Interviewer: A phenylalanine in a loop beside the helices marks this site on the DUF4259 domain-containing protein from Brevundimonas. The binder is a nanobody.

The target is: MMGTWGLAAFENDDAVDLGYEIEEGGWTVATRAMAKVILKFGYLEAPDSQRGVAAATLVAAKRRPDVVDLSPEVAILRDLLPPPPPFSAQLARLTLNRVMRRSELQELWAESPELDEWRAETSKGLQAL

The starting design is: QVQLQESGGGLVQAGGSLRLSCTTSGFDLPFYQLSWFRQAPGEEREFVGAILDLTGIPDYADSVKGRFTISRDNAKNTFYLQMNSLKTEDTAVYYCAAVDLLRNPDPNDYQYWGQGTQVTVSS

This is the structural model for those sequences.
């Protein structure tokens, strides 16, 4: 899977780019990334899926940093951000469930031996929400 | 019982504007995704755009982006489709629709539909 080097939410190019955008624009950026996943009618493509998973996982890590592991740079971003907007946890839950249920990202992982590991890693965010 | 009712359809010249309204009732709390669809004769129903009620964030089909705007008025339980720079290919019956995301986790499976309002764009 191009631009992806691991199973974790920020181990891909789309997520790293979103992290920089959130650093500049705050939770508004993350909320838009999650909303784009939730609102998508039809086929949900992998770049938007990766951005949604990253945003949702950051919400989860803000709530339970003991459950959701982040790279040092993303953990610094998490700690600098204010509390997320109201209902962010529910937006995050909807986003993660949509991506894992039916998305190009889920399909790409299903073509690999690592689908179950990816679901387990992504589900750490659901546990924290 | 969730109910949706469209209004505001009519005849308009190409290049003109029209605002559709969707009045909502029976929404019990705020995790509805609200959307507009349209259907021209002999064609399949086409997604126009949606708004996530809780955040006010919209998304649009490419064919209408930049010309159409979805908004809402919480005081009147109404959301709108503002249609600008109308083209003859925008001629269709327009439907509002909703899905309760807490009870139906698939946002592409809209549960509630209005009866439709006709928009006709003349050249």
């Amino acid at each position: 899977m191009m631009g992806t080097w691991g199973l974790a939410a920020f181990e891909n190019d789309d997520a790293v780019d979103l992290g920089y955008e959130i650093e500049e624009g705050g939770w508004t950026v993350a909320t838009r990334a999650m909303a784009k996943v939730i609102l998508k009618f039809g086929y949900l493509e992998a770049p938007d899926s990766q951005r949604g998973v990253a945003a949702a996982t950051l919400v989860a890590a803000k709530r339970r940093p003991d459950v959701v592991d982040l790279s040092p740079e993303v953990a610094i971003l998490r700690d600098l951000l204010p509390p997320p907007p109201p209902f962010s946890a529910q937006l995050a839950r909807l986003t993660l469930n949509r991506v894992m249920r039916r998305s190009e990202l889920q399909e790409l992982w299903a073509e690999s031996p690592e689908l179950d590991e990816w679901r387990a890693e992504t589900s750490k965010g659901l546990q924290a929400l | 019982q969730v109910q949706l009712q469209e209004s505001g359809g009519g005849l308009v010249q190409a290049g003109g504007s029209l605002r559709l309204s969707c009045t909502t009732s029976g929404f019990d709390l705020p995790f509805y995704q609200l959307s507009w669809f349209r259907q021209a004769p002999g064609e399949e129903r086409e997604f126009v755009g949606a708004i996530l009620d809780l955040t006010g964030i919209p998304d649009y089909a490419d064919s209408v982006k930049g010309r159409f705007t979805i908004s809402r008025d919480n005081a009147k339980n109404t959301f709108y489709l503002q249609m600008n720079s109308l083209k003859t290919e925008d001629t269709a019956v327009y439907y509002c629709a909703a899905v309760d995301l807490l009870r139906n986790p698939d946002p592409n499976d809209y549960q509630y539909w209005g009866q439709g309002t006709q928009v006709t764009v003349s050249s």

How should we read the results?

Designer: Every structure and binding effect here, however believable, is computed rather than measured. Numbering is sequential along each chain, not by an antibody scheme.

Interviewer: What does leucine 52 to tyrosine, in the binder's CDR2, do?

Designer: The calculation strongly disfavors it. Leu52 rests against target Leu39, whereas the tyrosine variant cannot be placed reliably. The ring may be too large.

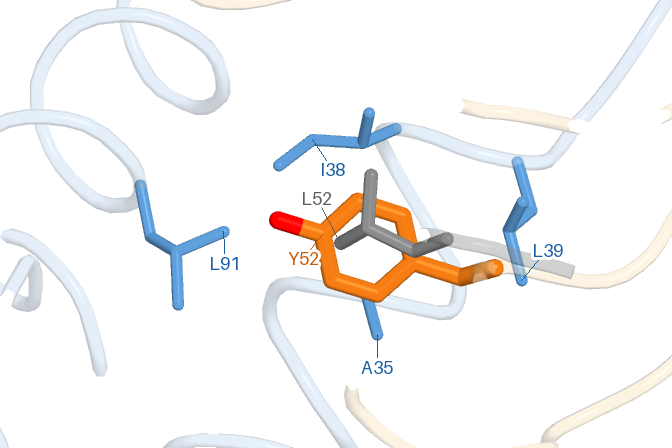
Leucine 52 to tyrosine, with the old side chain gray, the new one orange, and target Ala35, Ile38, Leu39 and Leu91 blue. The close-ups each come from a single predicted structure, whose polar contacts are dashed; the discussion ignores those that don't recur across predictions.

Interviewer: And proline 105 to asparagine, in CDR3?

Designer: That is heavily disfavored too. Both residues make a backbone hydrogen bond to target Arg101, so the contacts don't explain the drop.

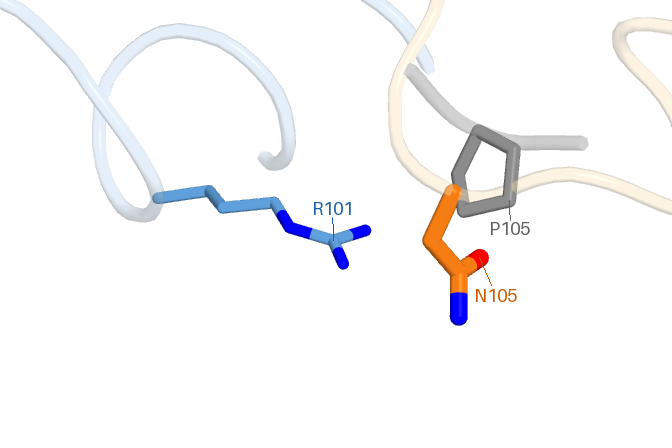
Proline 105 to asparagine, beside target Arg101.

Interviewer: How about leucine 54 to valine, in CDR2?

Designer: The calculation favors it, and it becomes the working design. Valine keeps leucine's contact with target Phe87. Binder Pro30 now meets that ring too, although binder Asn108 loses its hydrogen bond to the target's Lys40 backbone. A shorter side chain may let the loops settle around Phe87.

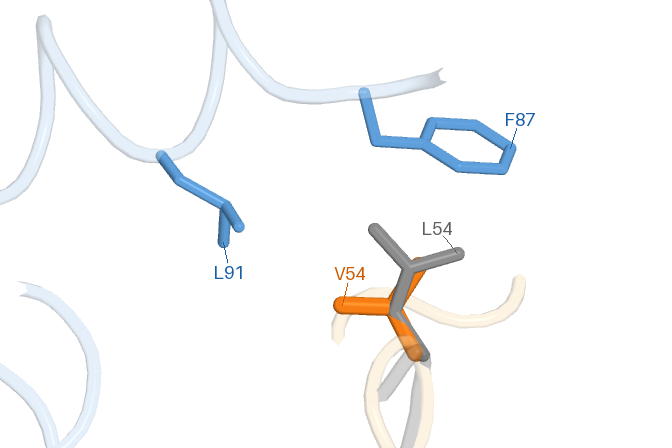
Leucine 54 to valine, with target Phe87 and Leu91.

Interviewer: With Val54 in place, what about leucine 52 to phenylalanine?

Designer: It is disfavored by a wide margin. Leu52 now nestles among target Ala35, Ile38 and Leu39, while phenylalanine yields no dependable arrangement. Again, a ring probably doesn't fit.

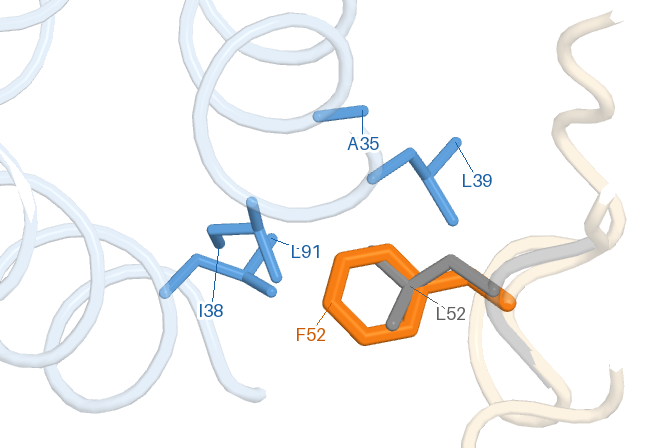
Leucine 52 to phenylalanine, among target Ala35, Ile38, Leu39 and Leu91.

Interviewer: And leucine 52 to valine?

Designer: Also strongly disfavored. Valine retains target Leu39 but loses Ala35 and Ile38, and binder Pro107 leaves target Arg98. The position seems to need leucine's reach.

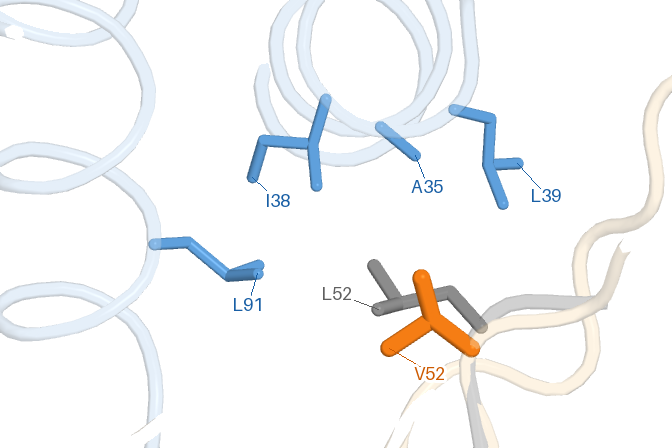
Leucine 52 to valine, among target Ala35, Ile38, Leu39 and Leu91.

Interviewer: What comes of phenylalanine 31 to valine, in CDR1?

Designer: The calculation sharply disfavors the substitution. The binder's ring lies against target Phe87 and Gln90, while valine only grazes Phe87 and Leu94. It is probably too small to cover this surface.

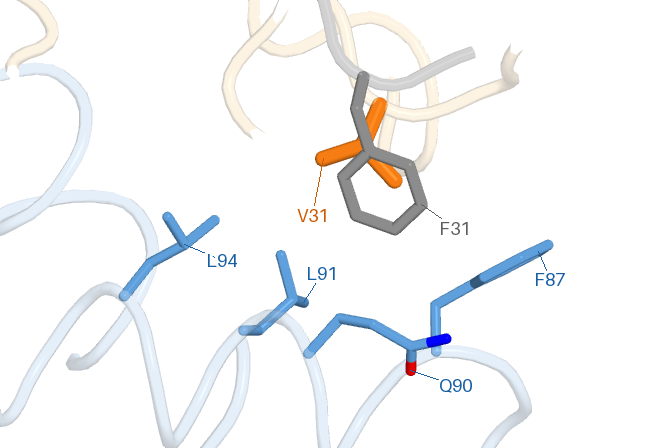
Phenylalanine 31 to valine, facing target Phe87, Gln90, Leu91 and Leu94.

Interviewer: The next round takes proline 105 to threonine. How does it fare?

Designer: It is neither favored nor disfavored, so proline stays. Proline now just brushes target Leu94 and Arg101. Threonine hydrogen-bonds to Arg101 through backbone and side chain, and binder Asn108 regains target Lys40. However, binder Pro30 and Pro107 lose target Phe87 and Arg98, respectively, which may cancel the gains.

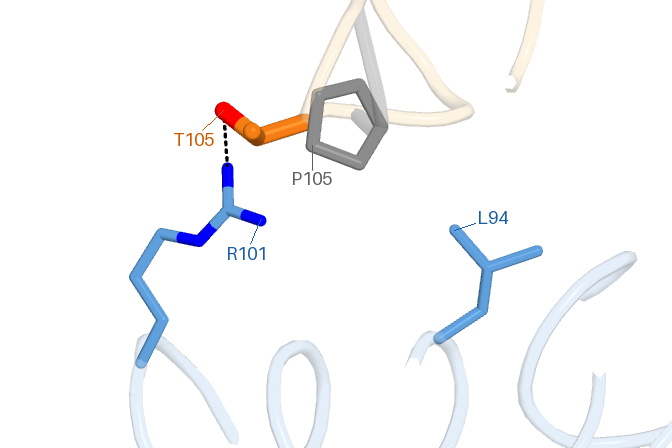
Proline 105 to threonine, near target Leu94 and Arg101.

Interviewer: What about leucine 101 to phenylalanine, also in CDR3?

Designer: That is strongly disfavored. The ring keeps target Leu94 and reaches Ile38, but binder Leu52 loses Ile38. Binder Pro107 also leaves target Arg98, and binder Asn108 loses its hydrogen bond to the target's Gly42 backbone. The extra bulk appears to displace its neighbors.

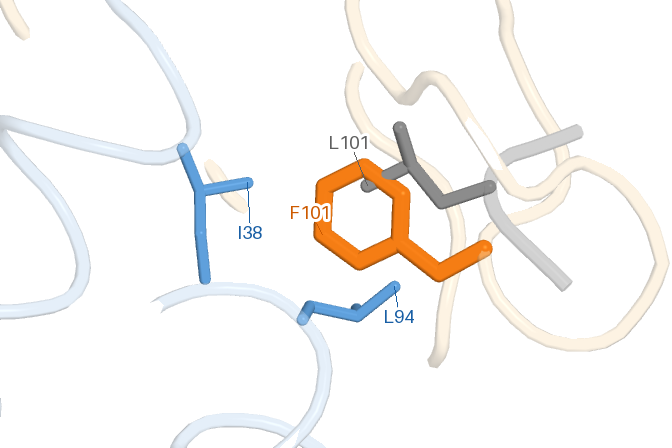
Leucine 101 to phenylalanine, with target Ile38 and Leu94.

Interviewer: And isoleucine 57 to asparagine, in CDR2?

Designer: The calculation disfavors it. Isoleucine spans Thr31, Arg32 and Ala35 on a target helix, and asparagine keeps only Ala35. A polar amide likely suits that patch less well.

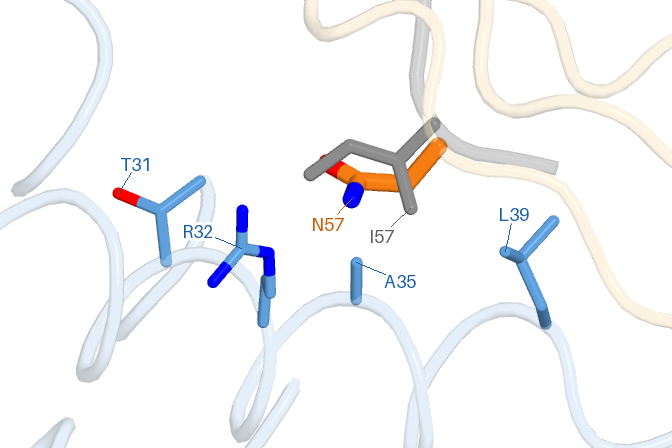
Isoleucine 57 to asparagine, along target Thr31, Arg32, Ala35 and Leu39.

Interviewer: How does glutamine 33 to tyrosine, in CDR1, turn out?

Designer: Heavily disfavored. Glutamine sits against target Leu39, but tyrosine gives no trustworthy model of the complex. Crowding is a possible cause.

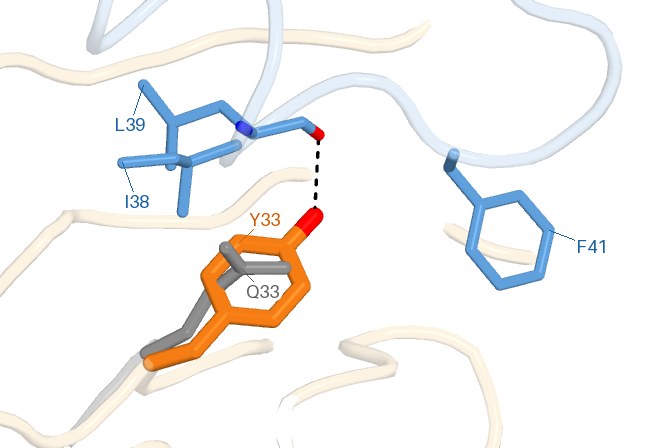
Glutamine 33 to tyrosine, near target Ile38, Leu39 and Phe41.

Interviewer: What about alanine 50 to isoleucine, in CDR2?

Designer: It is greatly disfavored by the calculation. Alanine hardly reaches target Leu39, whereas isoleucine presses against it, as binder Ile57 now does. Meanwhile, target Phe87 gains binder Thr55 but loses binder Pro30 and Phe31. Filling this space may tilt CDR1 away.

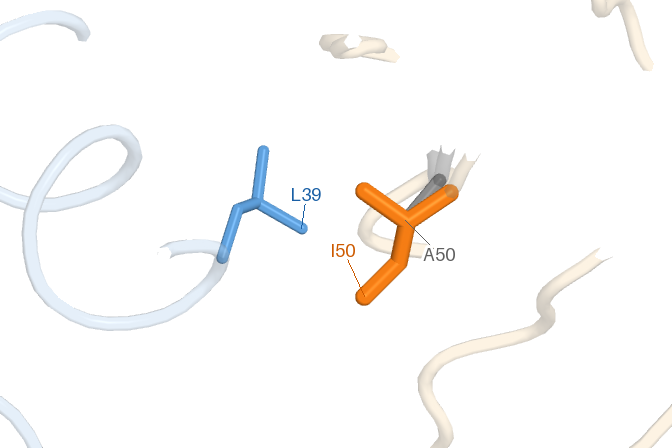
Alanine 50 to isoleucine, beside target Leu39.

Interviewer: And isoleucine 57 to serine?

Designer: The calculation strongly disfavors it. Isoleucine's packing along target Thr31, Arg32 and Ala35 gives way to faint contact with Ala35 and Leu39, and binder Pro30 and Pro107 lose their target partners. Taken with asparagine, this suggests both size and nonpolar character matter.

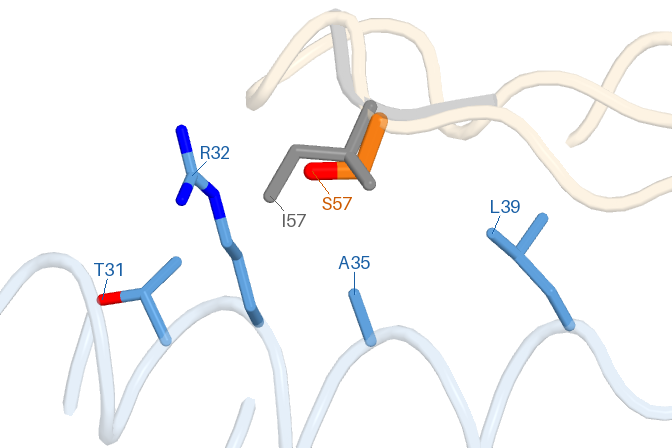
Isoleucine 57 to serine, along target Thr31, Arg32, Ala35 and Leu39.

Interviewer: What does leucine 52 to tyrosine do now that the binder carries Val54?

Designer: It remains heavily disfavored. Leucine's fit against target Ala35, Ile38 and Leu39 is replaced by an uncertain placement, so Val54 doesn't seem to make room.

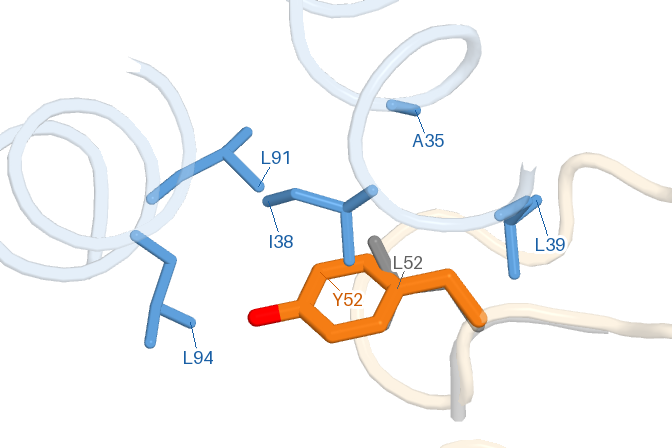
Leucine 52 to tyrosine, with target Ala35, Ile38, Leu39, Leu91 and Leu94.

Interviewer: How about leucine 29 to asparagine, in CDR1?

Designer: This substitution is favored and joins Val54 in the working design. Neither residue touches the target consistently, though binder Thr55 replaces Pro30 against target Phe87. A polar residue may suit the loop better, but the contacts don't settle why.

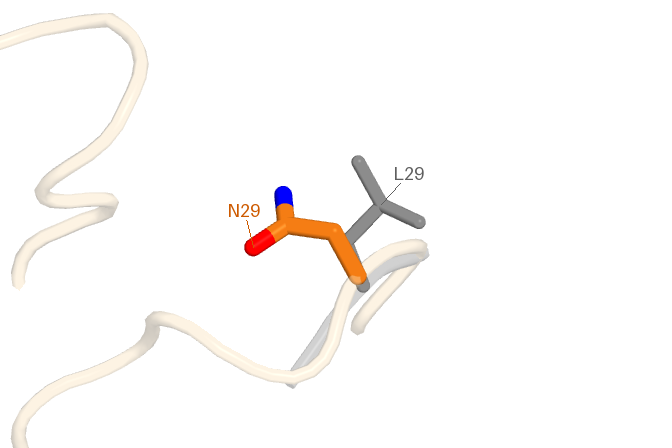
Leucine 29 to asparagine, with no target residue close enough to draw.

Interviewer: And valine 54 to tyrosine?

Designer: That round is disfavored. Tyrosine keeps target Phe87, adds Leu91 and hydrogen-bonds to the Pro86 backbone, while binder Pro30 returns to Phe87. But binder Thr55 loses target Thr31 and Phe87, and binder Asn108 loses its bond to target Gly42. The local gains apparently cost too much elsewhere.

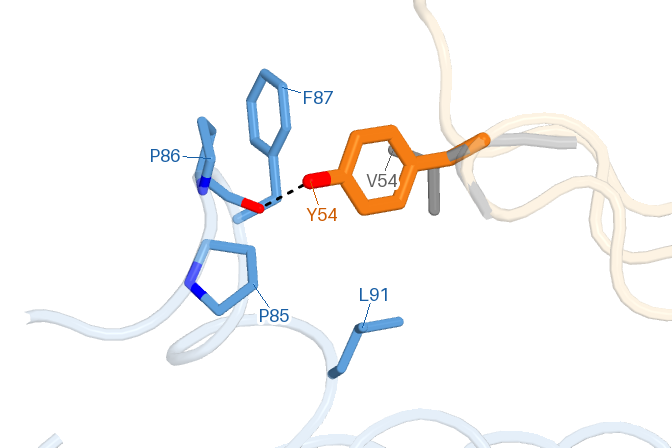
Valine 54 to tyrosine, near target Pro85, Pro86, Phe87 and Leu91.

Interviewer: What happens with glutamine 33 to isoleucine?

Designer: The calculation favors it, so it is carried forward. Glutamine meets target Leu39, while isoleucine covers Ile38 as well. Binder Leu52 gains target Leu91, binder Leu101 gains target Ile38, and binder Asp59 forms a salt bridge with target Lys36. A compact hydrocarbon plausibly seats this nonpolar patch more snugly.

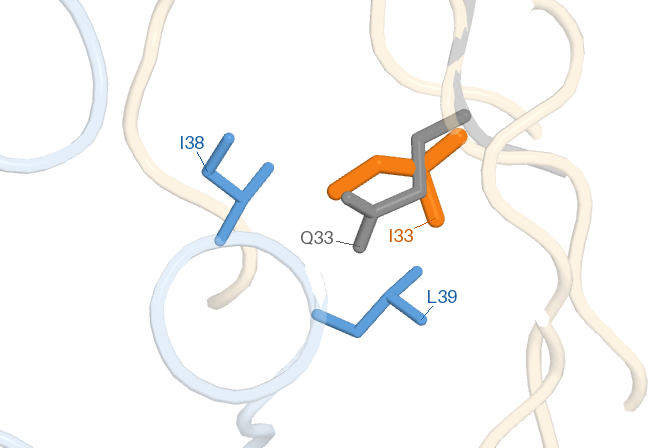
Glutamine 33 to isoleucine, beside target Ile38 and Leu39.

Interviewer: And leucine 102 to threonine, in CDR3?

Designer: The calculation is about indifferent, and leucine stays. Threonine gives up leucine's contact with target Gln90, which suggests that contact contributes little.

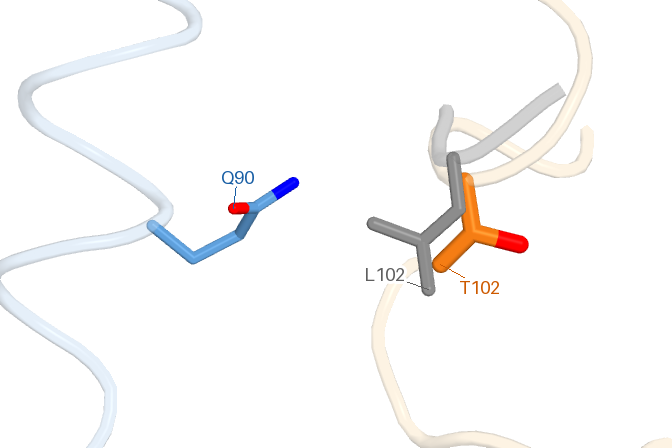
Leucine 102 to threonine, near target Gln90.

Interviewer: Which design ranks highest overall?

Designer: The one combining leucine 54 to valine, leucine 29 to asparagine and glutamine 33 to isoleucine. It is strongly favored over the start, and its interface is predicted with confidence.

Its sequence is: QVQLQESGGGLVQAGGSLRLSCTTSGFDNPFYILSWFRQAPGEEREFVGAILDVTGIPDYADSVKGRFTISRDNAKNTFYLQMNSLKTEDTAVYYCAAVDLLRNPDPNDYQYWGQGTQVTVSS

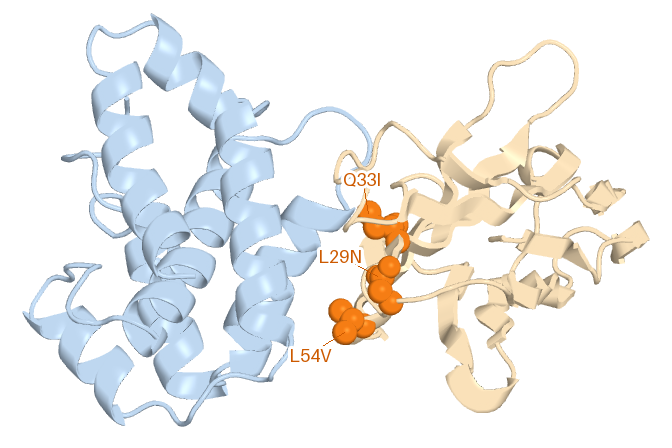
The whole final complex, with the target pale blue, the binder pale orange, and side chains that differ from the start as orange spheres.

Interviewer: So what does this target want from a binder?

Designer: The predictions favor nonpolar side chains closely sized to the target's helices. Binder Ile33, Leu52 and Leu101 gather around target Ile38, and binder Ile57 extends along Thr31, Arg32 and Ala35 of the same helix. Around target Phe87, they favor the binder's aromatic Phe31 and compact Val54, with polar Asn29 outside the interface.

In the model, the target's loop residue Phe41 is held by binder Phe37, Phe47, Asn108 and Tyr110, and binder Asp59 pairs with target Lys36, though no round varies those positions.

On the binder, the predictions argue against rings at 33, 52, 54 and 101, added bulk at 50, smaller side chains at 31 and 52, and polar ones at 57. Threonine is tolerated at 102 and 105, but asparagine at 105 is not. A new contact is worth judging by what its neighbors lose.